The target was ferrous iron transport protein A from Eubacteriales, possibly a single domain of it, and the binder was a 92-residue minibinder. All structures and binding effects described here were computed, and none was measured.

Target sequence: MMAYDEKRGMEMEINLDRLMPGFHGVVTSVNTDEMLRLRLRDFGLVTGTKVTVRYKSPDGGVTALELRGTVVALRTCELRKIRVRLI

Starting design: MKLKKKILKFLMPVKLKTGEIVEPAVTIEFAEDLRVIGTLEYDGEKLVVRAIFISESLLAIKLPTAKTESGKQVVEKLMQRVIDNAWEQVDQ

Here is the predicted structure of the unmutated complex.
């Protein structure tokens, strides 16, 4: 925590599609349509949840996220609607 | 939504972090209850990846716990194949 407490890295909020494999973020908002948002909540993707990127497809269209032992794969268009703080 | 029932079988090359290439035989099964199941045997261990929720926007996937580091790498590649195959079927 202390080694990376520079404000720009710890406080940066980005769209989830920009989070790369091996990096972690904490979800700050989920702005998808309501049906998908509720489904994501069922699998644990809500504000405050730590997400890890496990896989991005070679064409960049799909990202697989790890949440509590379940993998959730989303298309890039939906990832752009989810914001995370880089940690 | 309903998946067409089918089974795919193939050898899956995986380049391990050690540089070794292994080629486990993979079965991917599409079930009418909207599940896609990838199965292989590696190093004496049966590894199963299941897509358990499938929609146009979201896949939920259960991964096995592999016992070895190379098994984890094989599982990662199997997961990629299951995801790709599951969404290919939905997009049809």
């Amino acid at each position: 925590m202390m080694a990376y407490d520079e404000k720009r890295g710890m406080e940066m909020e980005i769209n989830l599609d920009r989070l790369m494999p091996g990096f972690h973020g904490v979800v700050t908002s989920v702005n998808t349509d309501e049906m998908l948002r509720l489904r994501l909540r069922d699998f644990g993707l809500v504000t405050g949840t730590k997400v890890t990127v496990r896989y991005k497809s070679p064409d960049g269209g799909v990202t697989a996220l790890e949440l509590r032992g379940t993998v959730v794969a989303l298309r890039t268009c939906e990832l752009r609607k989810i914001r995370v703080r880089l940690i | 939504m309903k998946l067409k029932k089918k089974i795919l079988k193939f050898l899956m090359p995986v380049k391990l972090k050690t540089g070794e290439i292994v080629e486990p035989a993979v079965t991917i099964e599409f079930a009418e209850d909207l599940r896609v199941i990838g199965t292989l045997e590696y190093d004496g261990e049966k590894l199963v990846v299941r897509a358990i929720f499938i929609s146009e926007s979201l896949l939920a996937i259960k991964l096995p716990t592999a016992k070895t580091e190379s098994g984890k790498q094989v599982v990662e590649k199997l997961m990629q194949r299951v995801i790709d195959n599951a969404w290919e079927q939905v997009d049809q």

The binder laid a strand alongside a target strand, with L59 and I61 forming backbone hydrogen bonds to target A73 and V71. Binder L58 nestled among target L36, R39, L40, F43, V72 and L74, while F53 and A60 also leaned on F43. From the binder's helix, M79 and Q80 met target Y55, W87 rested on V62 and R75, and E76 and D91 formed salt bridges with R54 and R75, respectively.

## Candidate 1

I61->D was predicted to be severely damaging. Isoleucine had both hydrogen-bonded through its backbone to target V71 and packed against it. With aspartate, no reliable pose emerged, plausibly because a charged residue that favors strands poorly had entered a hydrophobic strand pairing.

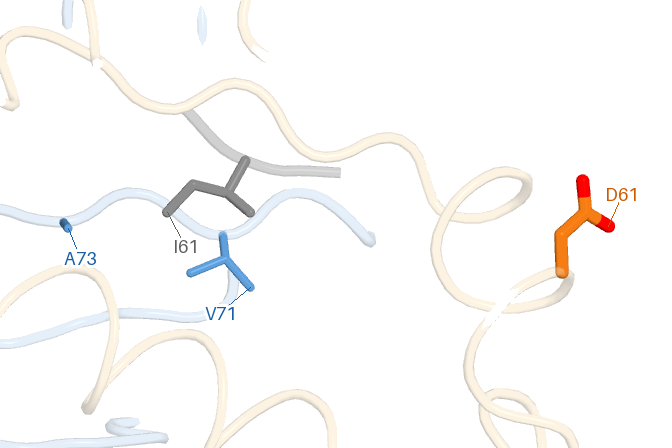
I61->D overlaid on the earlier pose near target V71 and A73, with the old side chain gray, the new one orange and target residues blue. Here and below, any dashes link polar atoms that lie close in one sampled model; the text goes by what most predictions agree on, which may be fewer bonds.

## Candidate 2

I61->E also ranked far worse and left the binding pose uncertain. Glutamate is longer than aspartate and more at home in strands, so the shared problem was probably a carboxylate displacing the hydrophobic contact with target V71.

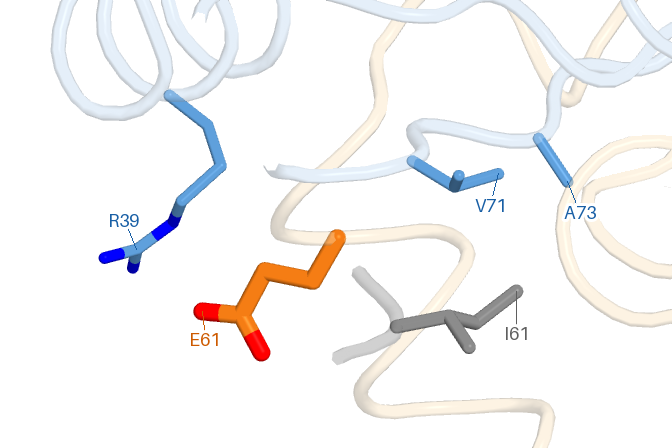
I61->E overlaid on the earlier pose, with target R39, V71 and A73.

## Candidate 3

W87->F was predicted to improve binding and became the working design. The smaller ring on the binder's helix kept tryptophan's contacts with target V62 and R75 and added A73, suggesting a closer fit against the target's sheet.

Elsewhere, binder S57 traded target L36 for E78 and a backbone hydrogen bond with R75. Binder I83 gained packing on target Y55 as M79 loosened from it, and L59 lost its packing on A73.

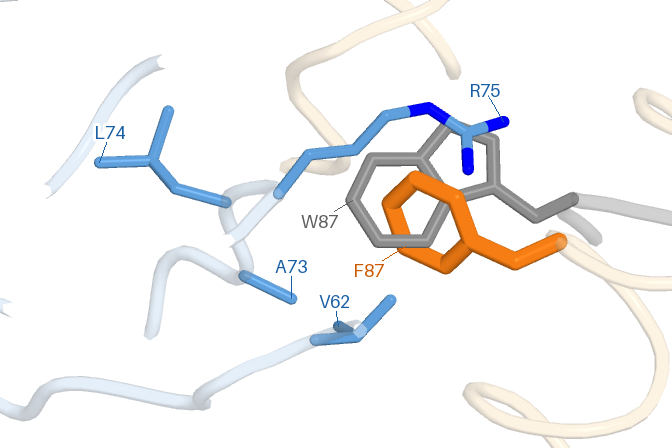
W87->F with target V62, A73, L74 and R75.

## Candidate 4

For M79->R, the predicted effect was strongly negative. This helix methionine only grazed target Y55 and V71, yet arginine yielded no dependable pose. Such light contacts did not explain the loss; perhaps the position could not accommodate a charge.

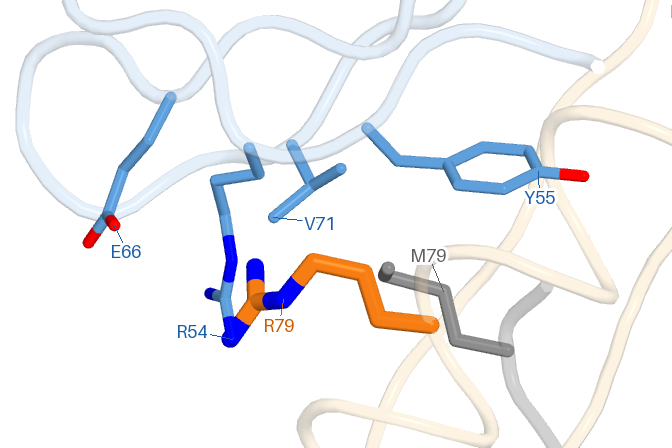
M79->R overlaid on the earlier pose, with target R54, Y55, E66 and V71.

## Candidate 5

M79->Q ranked far worse too, although glutamine packed against target V71. Since it is neutral and close to methionine in size, charge alone could not account for both losses. The position probably needed a nonpolar side chain, possibly to support the binder's own fold.

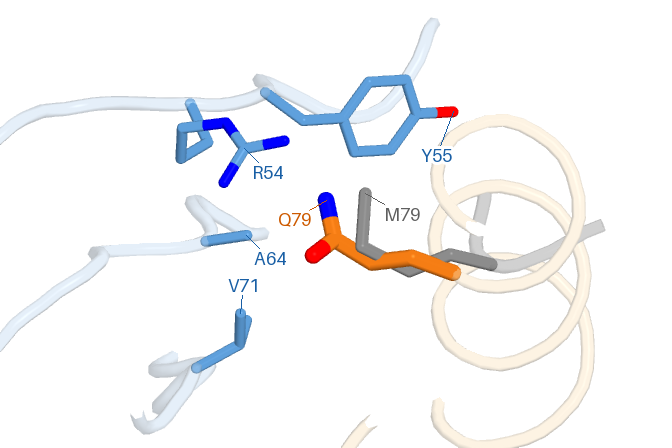
M79->Q with target R54, Y55, A64 and V71.

## Candidate 6

E76->S was predicted to be tolerated, and the working design stayed as it was. The helix's salt bridge with target R54 dwindled to a faint touch, and binder S57 lost its backbone hydrogen bond with R75. Neither interaction appeared essential.

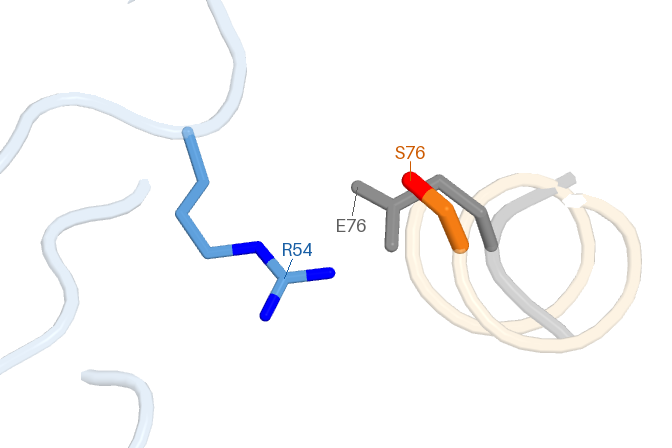
E76->S with target R54.

## Candidate 7

I83->Y was predicted to impair binding. Isoleucine had packed from the helix onto target Y55 and A73. Tyrosine kept Y55 but exchanged A73 for A64 and V71, while binder F87 picked up L74. The bulkier, more polar ring may have fitted less well over the small alanine.

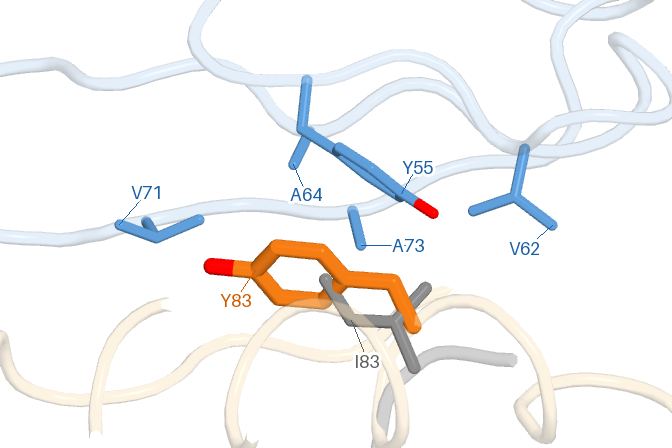
I83->Y with target Y55, V62, A64, V71 and A73.

## Candidate 8

L63->E was predicted to be advantageous and joined F87 in the working design. This loop residue, just beyond the pairing strand, gave up packing on target V71 and formed a salt bridge with R54. Binder S57 also lost contact with target E78. The gain could have come from the new bridge or simply from removing a poorly suited leucine.

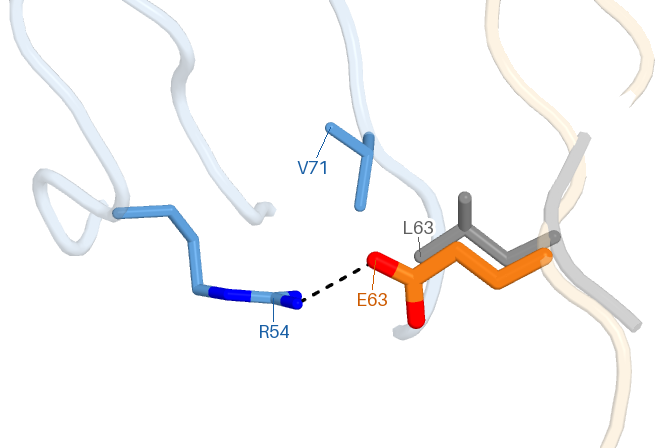
L63->E with target R54 and V71.

## Candidate 9

E56->T ranked about level with the working design and was not kept. Both residues hydrogen-bonded to target R75 through the loop's backbone, an interaction that needed no particular side chain.

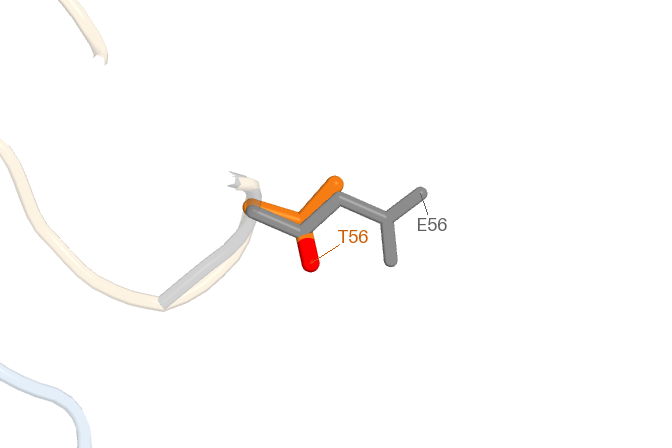
E56->T, with no target residue near enough to be drawn.

## Candidate 10

The predicted effect of D84->P was neutral, so it was not carried forward. Proline lost aspartate's hydrogen bond to target Y55 but still packed there, and binder Q80 gained a backbone hydrogen bond to that tyrosine. Proline often disrupts helices, but no penalty was evident here.

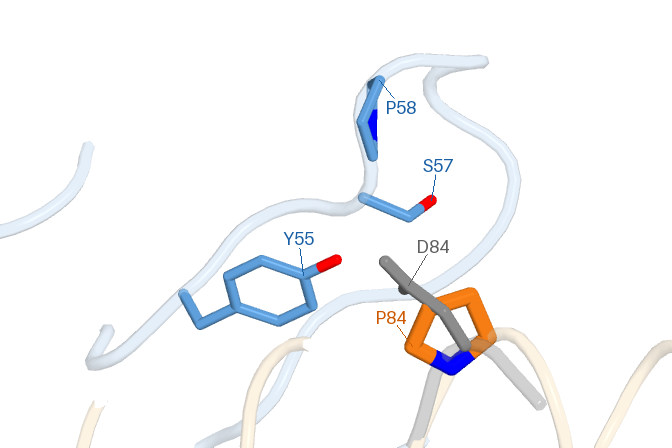
D84->P with target Y55, S57 and P58.

## Candidate 11

E63->R ranked much the same despite reversing the charge, and glutamate stayed. Arginine sat close to the like-charged target R54 but formed a salt bridge with target E66, while binder M79 packed on V71. The bridge to R54 was apparently dispensable.

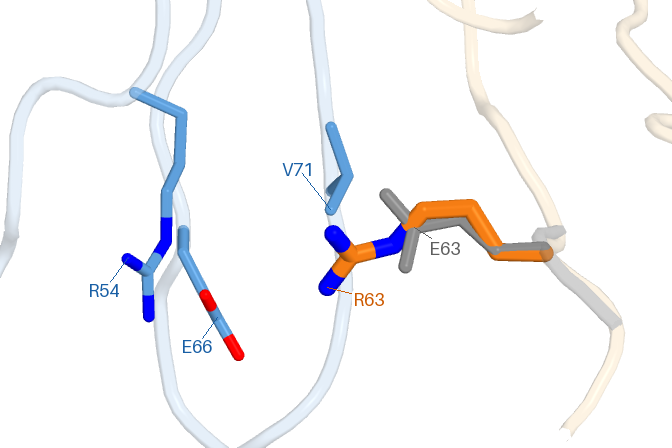
E63->R with target R54, E66 and V71.

## Candidate 12

E56->W was predicted to be tolerated, without earning a place in the working design. The backbone hydrogen bond to target R75 persisted and the large ring added no contact, consistent with a side chain that lay outside the interface.

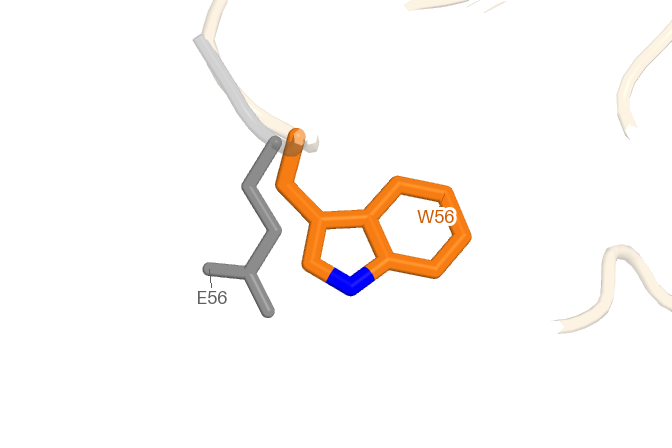
E56->W, with no target residue within drawing range.

## Candidate 13

Q80->E left predicted binding essentially unchanged and was set aside. Glutamate packed from the helix against target Y55 as glutamine had, suggesting that their shared shape mattered more than charge.

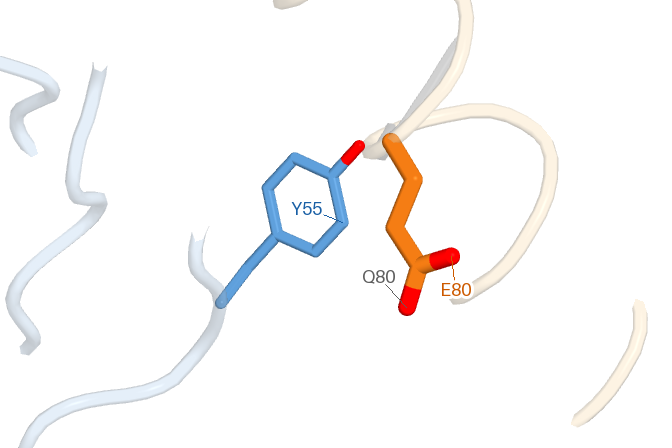
Q80->E with target Y55.

## Candidate 14

D84->A ranked on a par with the working design, which was retained. Alanine lost the hydrogen bond and packing with target Y55 and merely brushed target S57 and P58. Binder E63 took up both kinds of contact with Y55, perhaps compensating. Farther away, binder S57 shifted from target R75 to L36, and L58 lost its contact with L36.

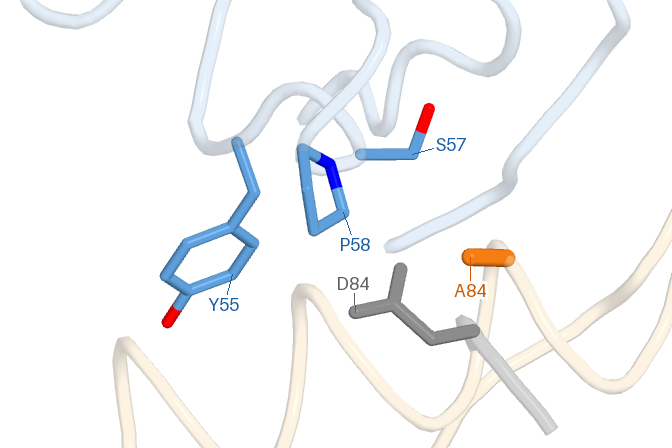
D84->A with target Y55, S57 and P58.

## Candidate 15

For I54->Y, the predicted effect was negligible, and isoleucine stayed. This binder strand residue had packed on R39 and F43 in the target's helix. Tyrosine kept F43 and met R39 through a backbone hydrogen bond instead, so there seemed to be room for a ring but no reward.

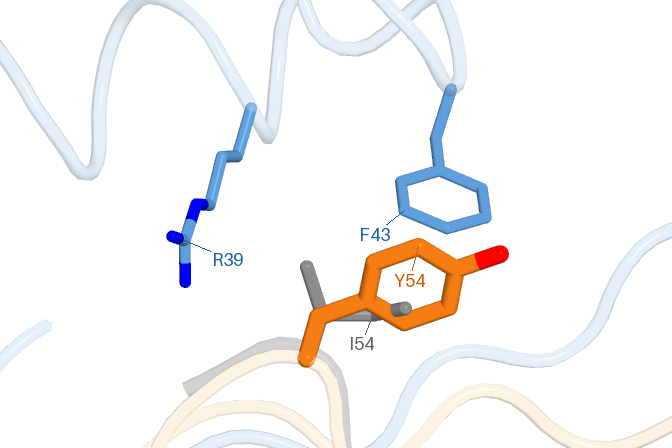
I54->Y with target R39 and F43.

## Candidate 16

I54->V was likewise predicted to be tolerated and was not adopted. Valine made the same contacts as tyrosine, suggesting that side chains of quite different sizes could cover target F43. Binder E56 and S57 lost their contacts with target R75, and F87 gained L74, with little net effect.

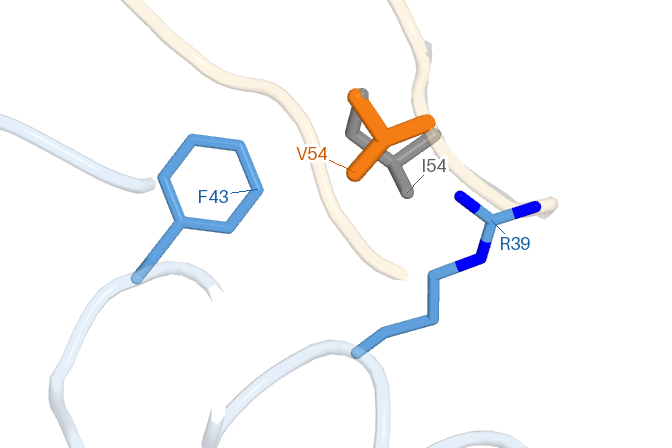
I54->V with target R39 and F43.

## Candidate 17

M79->D was predicted to impair binding severely. Methionine now only skimmed target R54 and V71, but aspartate gave no trustworthy pose. Positive, neutral polar and negative replacements had all ranked far worse, pointing to a need for hydrophobicity that the target contacts alone did not explain.

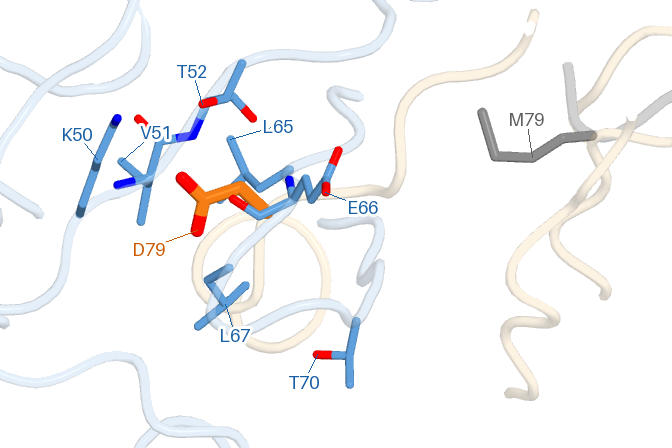
M79->D overlaid on the earlier pose, with target residues including T52, L65, E66 and T70.

## Candidate 18

E63->M ranked about the same and was not kept. Methionine gave up the salt bridge and made only glancing contact with target R54 and V71. Since glutamate, arginine and methionine performed alike, the earlier gain probably owed more to replacing leucine with a more flexible side chain than to charge.

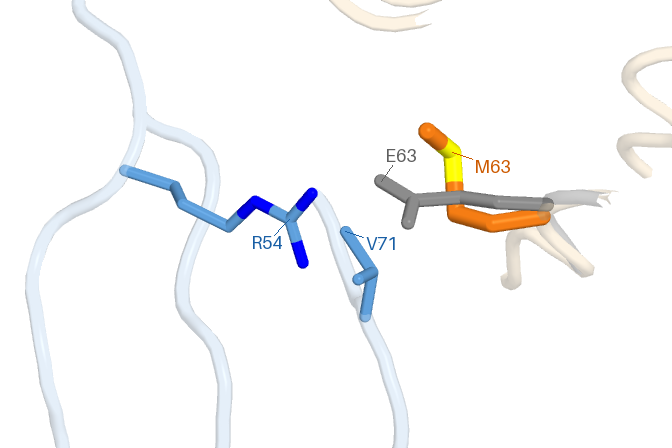
E63->M with target R54 and V71.

## The resulting design

The best design was candidate 8, carrying L63->E + W87->F. It ranked far better than the start, and its interface was predicted with confidence.

Final sequence: MKLKKKILKFLMPVKLKTGEIVEPAVTIEFAEDLRVIGTLEYDGEKLVVRAIFISESLLAIKEPTAKTESGKQVVEKLMQRVIDNAFEQVDQ

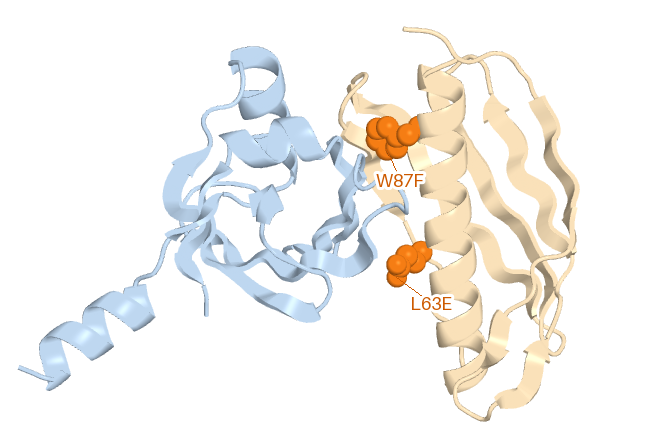
The whole final complex, with the target pale blue, the binder pale orange and the side chains that differ from the start as orange spheres.

## What the target wants

The predictions favored a hydrophobic interface built around backbone pairing of binder L59 and I61 with target A73 and V71. Position 61 favored isoleucine over either acidic residue. Binder L58 and A60 covered the hydrophobic patch around target F43, and D91 bridged to R75, though none of these was varied.

On the binder's helix, the predictions favored nonpolar side chains of suitable size: methionine at 79, isoleucine over tyrosine at 83, and phenylalanine over tryptophan at 87, against target V62, A73 and R75. Loop position 63 favored glutamate over leucine, with arginine or methionine serving about equally well.

Binder positions 54, 56, 76, 80 and 84 accepted every replacement tried, and the salt bridges to target R54 were individually dispensable. The predictions argued chiefly against acidic residues at 61, polar or charged residues at 79, and a bulky ring at 83.